The target is an acylphosphatase from Candidatus Kaiserbacteria.

Target sequence: MLTELHAVISGKVQGVGYRDFVRANAEELGLKGWVKNKSDDTVEILAQGYPEKLRAFSELLQEGSVLAKVSGVATEFRTPKILYDDFSVKA

Starting nanobody, numbered sequentially along the chain: EVQLVESGGGLVEAGGSLRLSCVASGLTLGSSSVAWFRQVPGQEREFVSHISGYLGLTYYADSVKGRFTISRDNAKNAMYLQMNELKPDDTAVYYCAAKEVSPGSSGYYSSKTFWGQGTQVTVSS

This is the structural model for those sequences.
Amino acid sequence: MLTELHAVISGKVQGVGYRDFVRANAEELGLKGWVKNKSDDTVEILAQGYPEKLRAFSELLQEGSVLAKVSGVATEFRTPKILYDDFSVKA
Amino acid sequence: EVQLVESGGGLVEAGGSLRLSCVASGLTLGSSSVAWFRQVPGQEREFVSHISGYLGLTYYADSVKGRFTISRDNAKNAMYLQMNELKPDDTAVYYCAAKEVSPGSSGYYSSKTFWGQGTQVTVSS
């Protein structure tokens, strides 16, 4: 069943290549959605795909880019209302 | 004690190739997040390439895609950067970096990033 993951990532996660890391790994796993920096210094992600791919992606979100220091990953799994056809980095 | 030692830098003419090596001791590169960065004096370090620790996925900066290839040899505990079609703009000190990936039961980590000393690459026109 197609599932949607919403995640908010805390830590030293902006200015360290985190969004590009997320996009590259999402594309490799065939996931659709987006990633963006938030004004509170967190990174927000929405990813759509099958549960097994989303579980693998969650581990990658926790790993982070080599310079990132992830201190928290808040996730929610839900049913998609709007389907995306790519994975983009939002400003 | 963790050590990362780069080698393979040097002077090369534009259009040429170099292969950089990074050999690790004190940590296992095969289960680590590993990356190459480069730095020109007076500028911030620039990301070049990455192999993720969890799935071993590779990722490149746009400026080097199609010209550079990152790889690793787990038997030698080494990481490599094959650099082809070199340009003067690739001139920099190249650093390897590694971060251990621990899929611990707590789910959250502050992993220490280790750096090598760097190897100079100079591309002449």

All structures and binding effects described here were predicted by computation, and none was measured.

The first step was Y59N, in the binder's CDR2, where the tyrosine lay against D20 and A24 on a target helix. The variant was predicted to bind less tightly than the starting design, which remained the template. Asparagine kept A24 but lost D20, and elsewhere binder Y109 picked up target V70 while Y108 let go of S71. A small amide probably covered less of the helix than the ring had.

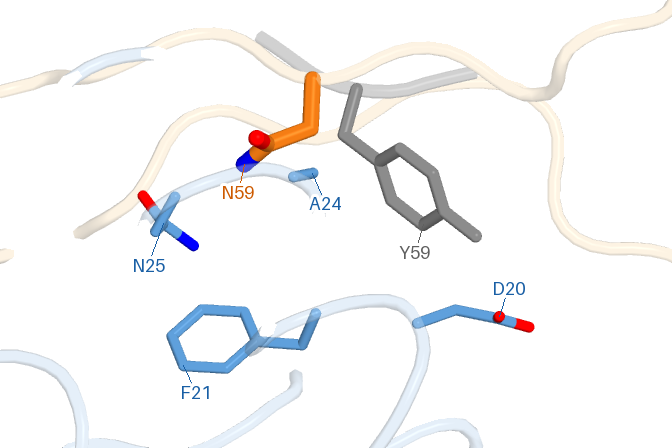
Y59N beside target D20, F21, A24 and N25, with the old side chain gray, the new one orange and target residues blue. Throughout, dashed lines are the polar contacts of just the one model drawn; the text follows the consensus of the predictions, so the two can differ.

S32N changed a CDR1 serine that had no stable contact with the target. With it introduced, the modelled complex was much weaker, and the template was kept. The nanobody could no longer be placed with confidence, a result the contacts did not explain.

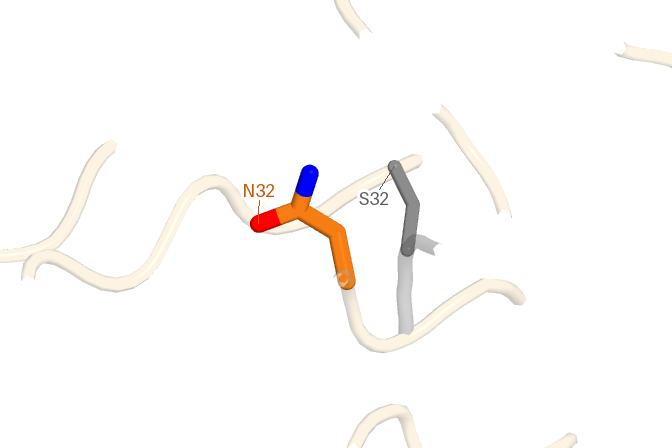
S32N, with no target residue near enough to draw.

K99Q and V101E came together in CDR3. K99 had hydrogen-bonded to the backbone of target E63, S65 and A68 and rested on V66, while V101 leaned on E63. Relative to the template, the pair greatly weakened the predicted association and was dropped. No reliable binding mode emerged. Removing an amine suited to backbone carbonyls could have been responsible, as could placing an acid beside the target's glutamate.

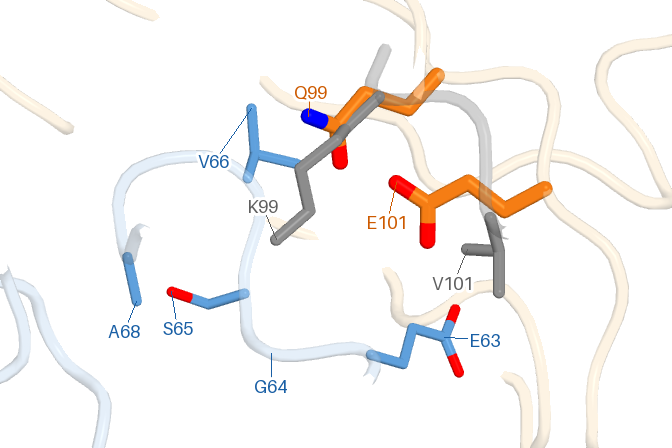
K99Q and V101E with target E63, G64, S65, V66 and A68.

The next step combined A35P, S52W and G107S, one in each CDR. A35 had sat against target V66, S52 had grazed L60 and E63, and G107 had grazed Q62. This variant was expected to bind far less tightly than the template and was set aside. Its placement was uncertain. Proline may have disturbed a strand, or tryptophan may have crowded the interface, but no edit could be singled out.

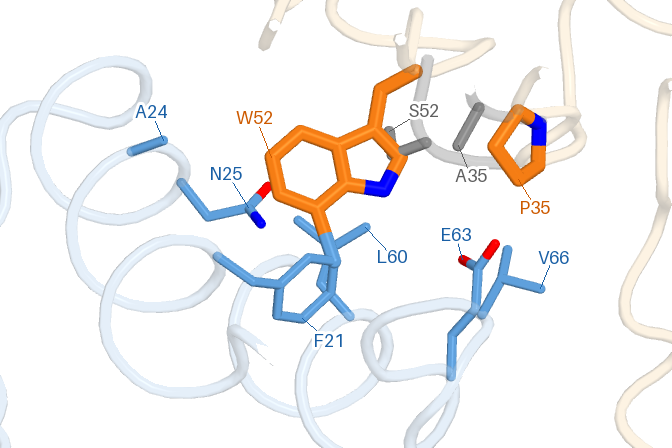
S52W and A35P with target F21, A24, N25, L60, E63 and V66.

Y109Q and T113V altered CDR3, where Y109 had only brushed target Q62 and T113 had hydrogen-bonded to the backbone of V66. With both introduced, the computed complex was tighter, and this design became the template. Q109 made no lasting contact, V113 settled against target L67, and binder K99 gained a hydrogen bond to the V66 backbone. Valine plausibly suited this exposed hydrophobic loop, although the two edits shared the credit.

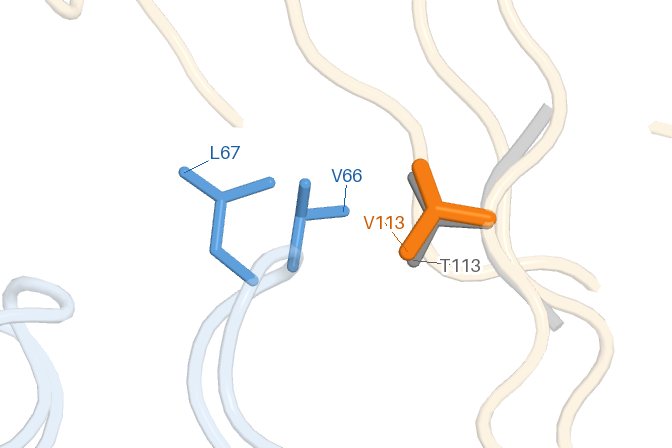
T113V with target V66 and L67.

H50Y and G53M in CDR2 were joined by P103H in CDR3. H50 had touched target F21 and V66, the backbone of G53 had hydrogen-bonded to E63, and P103 had no regular partner. Together they sharply weakened the predicted association, so the template stood. The model found no dependable pose. Extra bulk at the close-fitting positions 50 and 53 was a possible cause.

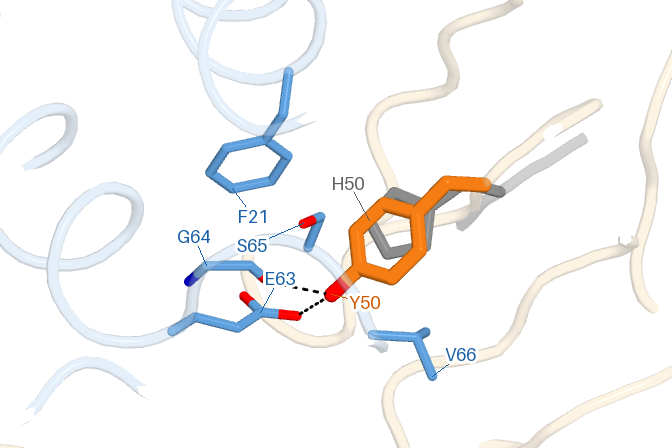
H50Y with target F21, E63, G64, S65 and V66.

S102R replaced a CDR3 serine that stayed clear of the target. The variant was predicted to bind about as well as the template and was not adopted. Arginine found no steady partner either, which suggested that added positive charge did little at a position out of reach of the target.

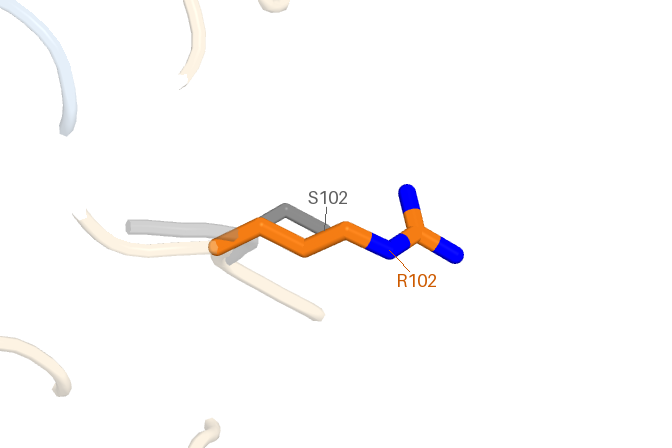
S102R, with no target residue within drawing distance.

S33P changed a CDR1 serine that both touched and hydrogen-bonded to target E63. When it was introduced, the modelled complex was about as tight as before, and the template was unchanged. Proline still lay against E63, without the hydrogen bond. Binder V101 lost its contact with E63, and K99 its bond to the V66 backbone. The serine hydroxyl seemed dispensable, perhaps because the ring's fit or rigidity compensated.

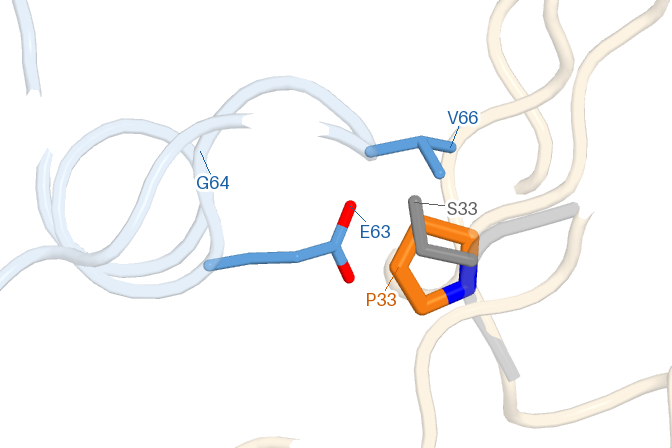
S33P with target E63, G64 and V66.

Y54R and Y59V in CDR2 came with S111D in CDR3. Y54 had covered target E59, L60 and E63, with a backbone hydrogen bond to E63. Y59 had covered D20 and A24, and S111 had skimmed K69. Relative to the template, the set greatly weakened the computed association and was discarded. R54 formed a salt bridge with target E59, D111 formed one with K69, and V113 gained V66. However, Y54's packing and backbone bond were gone, and V59 reached only A24. The new charge pairs apparently could not replace the aromatic coverage of the helices.

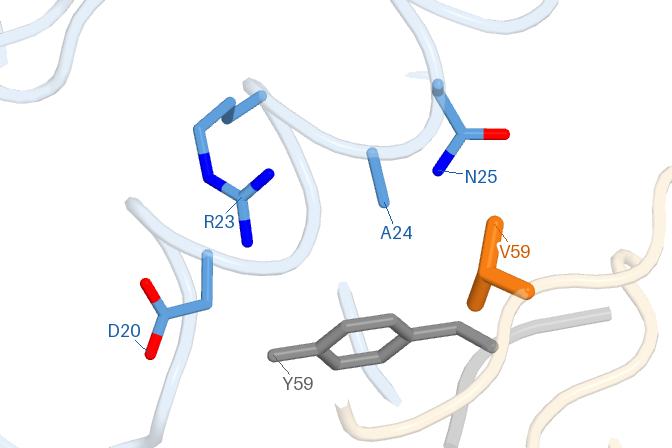
Y59V with target D20, R23, A24 and N25.

S32N and S33P were then tried together with V101I. S32 had no stable contact, S33 had touched and hydrogen-bonded to target E63, and V101 had also rested on E63. The variant was predicted to bind more tightly than the template and replaced it. N32 remained free, P33 and I101 both lay against E63, and binder Q109 reached target Q62, while K99 lost its bond to the V66 backbone. The larger isoleucine may have preserved a contact that valine lost beside proline, though V101I was never isolated. Why N32 was tolerated here but not alone was unclear.

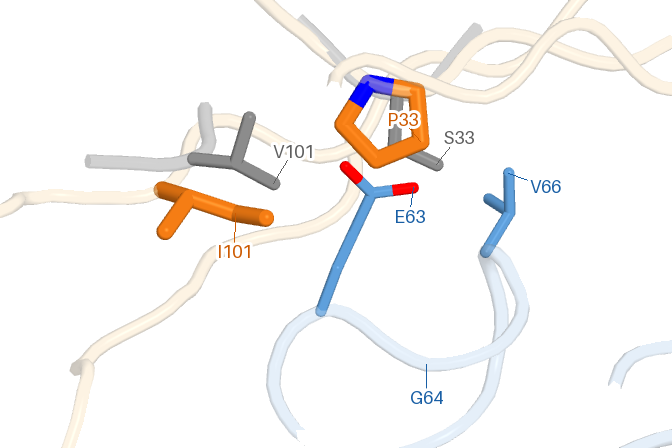
S33P and V101I with target E63, G64 and V66.

S52A removed the hydroxyl from a CDR2 serine that lightly touched target L60 and E63. With this edit, the modelled complex was weaker, and the template was retained. Alanine brushed the same residues, so the contacts offered no explanation. The hydroxyl may have helped shape the binder's own loop.

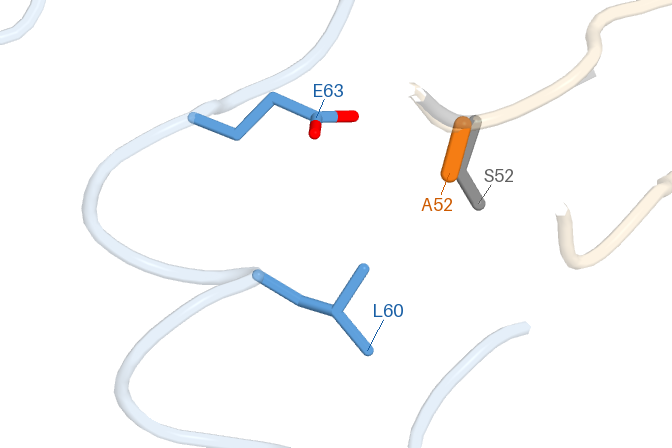
S52A with target L60 and E63.

S52M put a longer side chain at the same serine, next to target L60 and E63. Relative to the template, it severely weakened the predicted association and was dropped. No trustworthy pose was obtained. Taken with the alanine result and the earlier tryptophan-containing variant, this suggested a cramped site suited to serine's size and polarity.

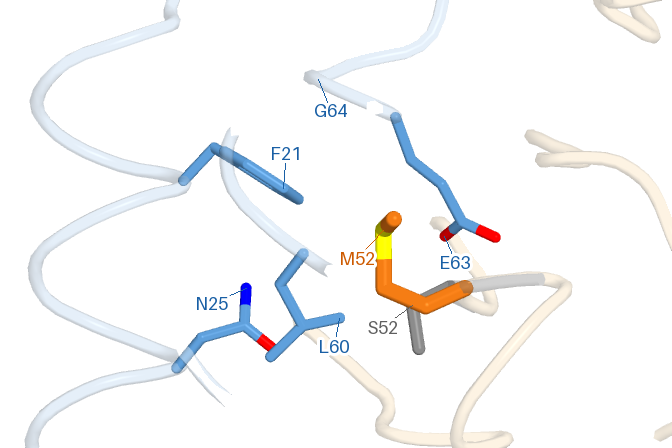
S52M with target F21, N25, L60, E63 and G64.

K99R exchanged the CDR3 lysine that bonded to the backbone of target E63, S65 and A68 and touched V66. The variant was expected to bind less tightly than the template and was not kept. Arginine retained those contacts and added hydrogen bonds to the G64 and V66 backbone, while binder Y108 replaced Q109 against target Q62. More hydrogen bonds thus did not mean a better prediction. Lysine's compact amine may have fitted the loop with less strain.

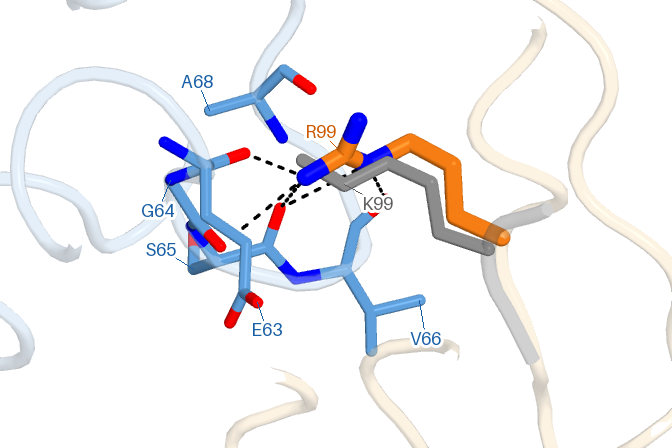
K99R with target E63, G64, S65, V66 and A68.

P103R changed a CDR3 proline with no consistent target contact. When it was introduced, the computed complex was tighter, and the variant became the template. Arginine just reached target E59, Q62 and E63, and binder Y108 lost target S71. No salt bridge appeared, so the likely reasons were a looser attraction to this acidic stretch of helix or a loop freed of its proline.

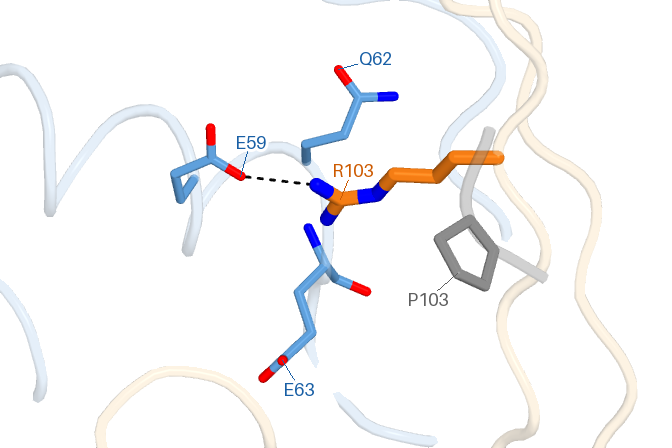
P103R with target E59, Q62 and E63.

P33S, R103P and Q109Y restored three starting residues. P33 had rested on target E63, and R103 had skirted E59, Q62 and E63. Q109 by now lay against Q62, hydrogen-bonding to its side chain and backbone. The reversions greatly weakened the predicted association, and the template stayed. S33 regained its bond to E63, and binder F37 and H50 picked up V66, but P103 lost touch with the target and Y109 met Q62 without hydrogen bonds. Losing R103 probably contributed, given the previous step, and losing the glutamine's bonds may have added to it.

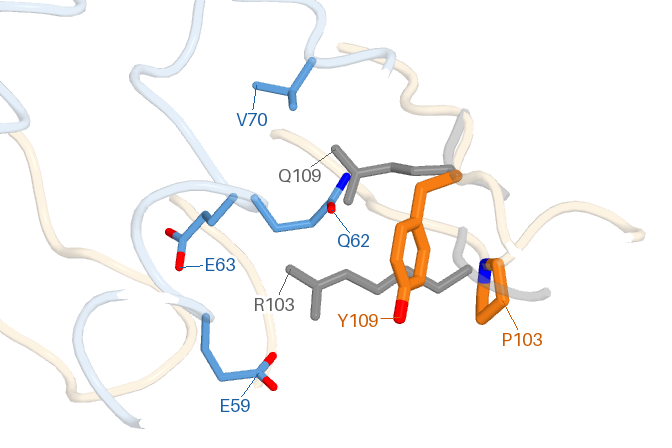
Q109Y and R103P with target E59, Q62, E63 and V70.

Y54K was paired with S111D. In CDR2, Y54 had covered target A56, E59 and L60 and bonded through its backbone to E63, while in CDR3, S111 had lightly touched A68 and K69. The variant was predicted to bind far less tightly than the template and was discarded. K54 kept the backbone bond and made a salt bridge with E59, binder L55 took over A56 and L60, and H50 gained V66. D111 only grazed A68, K69 and V70. Loss of the ring was again a plausible cause, but S111D accompanied both Y54 replacements, so their effects could not be separated.

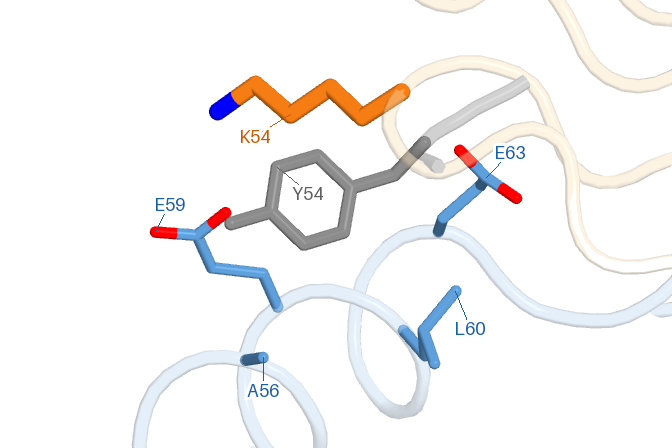
Y54K with target A56, E59, L60 and E63.

H50V replaced the CDR2 histidine that lay against target F21 and S65. With valine there, the modelled complex was weaker, and the template was kept. V50 made only marginal contact with V66, and binder A35 lost V66. Valine was probably too short to span the space between the target's helix and loop.

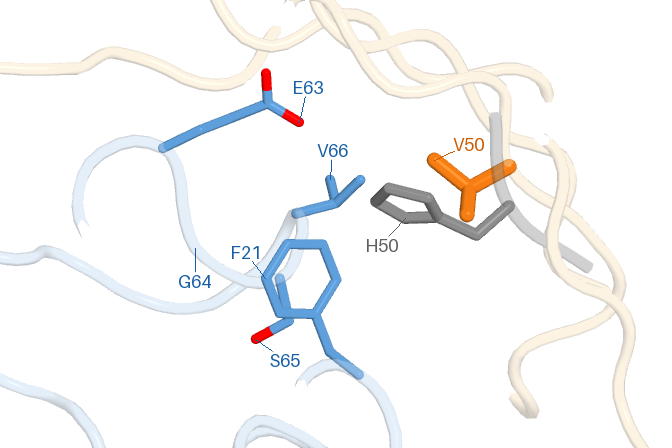
H50V with target F21, E63, G64, S65 and V66.

V34M lengthened a CDR1 residue that made only glancing contact with target V66. Relative to the template, it strengthened the predicted association and was carried forward. Methionine itself hardly touched V66, but binder P33 and H50 now packed against it, and H50 hydrogen-bonded to its backbone. The benefit seemed indirect, perhaps from internal packing that repositioned those residues.

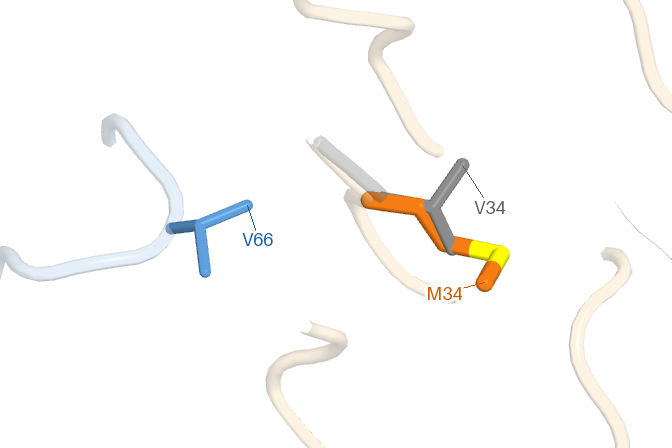
V34M with target V66.

M34W, S52N and K99I spanned the three CDRs. M34 had brushed target V66, and S52 had brushed L60 and E63. K99 had touched V66 and bonded to the backbone of E63, S65 and A68. The variant was expected to bind far less tightly than the template and was dropped. It could not be positioned reliably. Isoleucine could not supply lysine's hydrogen bonds, and both other edits added bulk, so any of them may have mattered.

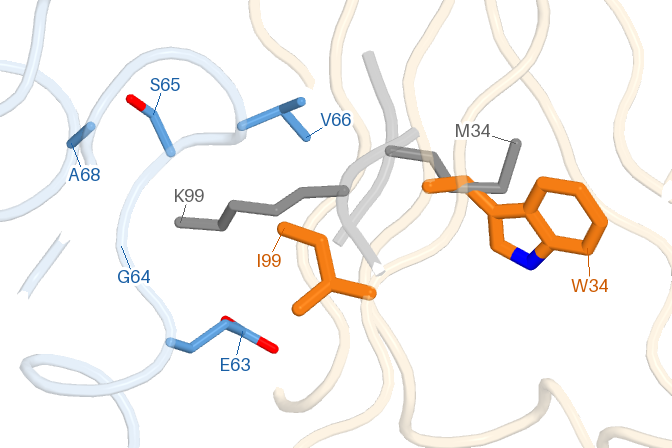
K99I and M34W with target E63, G64, S65, V66 and A68.

The best design overall was the template reached with V34M, which carried S32N, S33P, V34M, V101I, P103R, Y109Q and T113V. It was predicted to bind far more tightly than the start, with a confidently modelled interface.

Final sequence: EVQLVESGGGLVEAGGSLRLSCVASGLTLGSNPMAWFRQVPGQEREFVSHISGYLGLTYYADSVKGRFTISRDNAKNAMYLQMNELKPDDTAVYYCAAKEISRGSSGYQSSKVFWGQGTQVTVSS

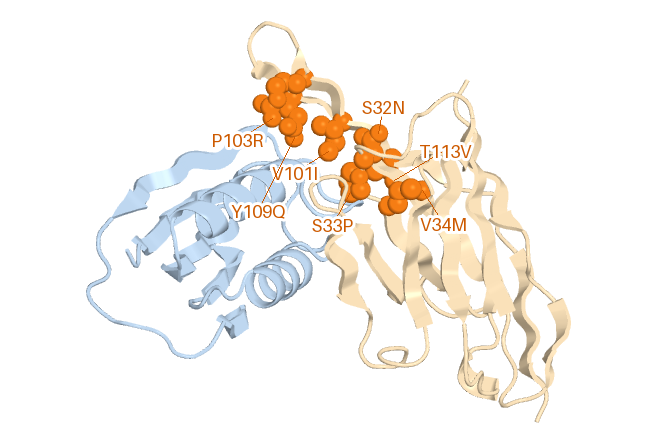
The final complex, with the target pale blue, the binder pale orange and side chains that differ from the start as orange spheres.

For this target, the predictions favored a binder that gripped the stretch from Q62 to V70 and covered the neighboring helices. The target's exposed V66 and L67 took nonpolar contacts from binder P33, A35, F37, V113 and W115. The loop's backbone suited lysine at binder position 99, in preference even to arginine. Histidine at 50 spanned target F21 and the loop, apparently helped by methionine at 34. Target E63 received backbone hydrogen bonds from binder G53 and Y54 and packing from P33 and I101, while glutamine at 109 bonded to target Q62 and the V70 backbone. Arginine was favored at 103, near the acidic helix, but added nothing at 102. The best designs kept tyrosines at 54, over target A56, E59 and L60, and at 59, over F21 and A24, with L57 against N25 and L29.

The predictions argued against replacing the small, polar S52, shrinking the side chain at 50 or 59, or changing K99. Less certainly, since these edits came in groups, they disfavored added bulk at 50 and 53, an acid beside target E63, and trading aromatic packing for salt bridges.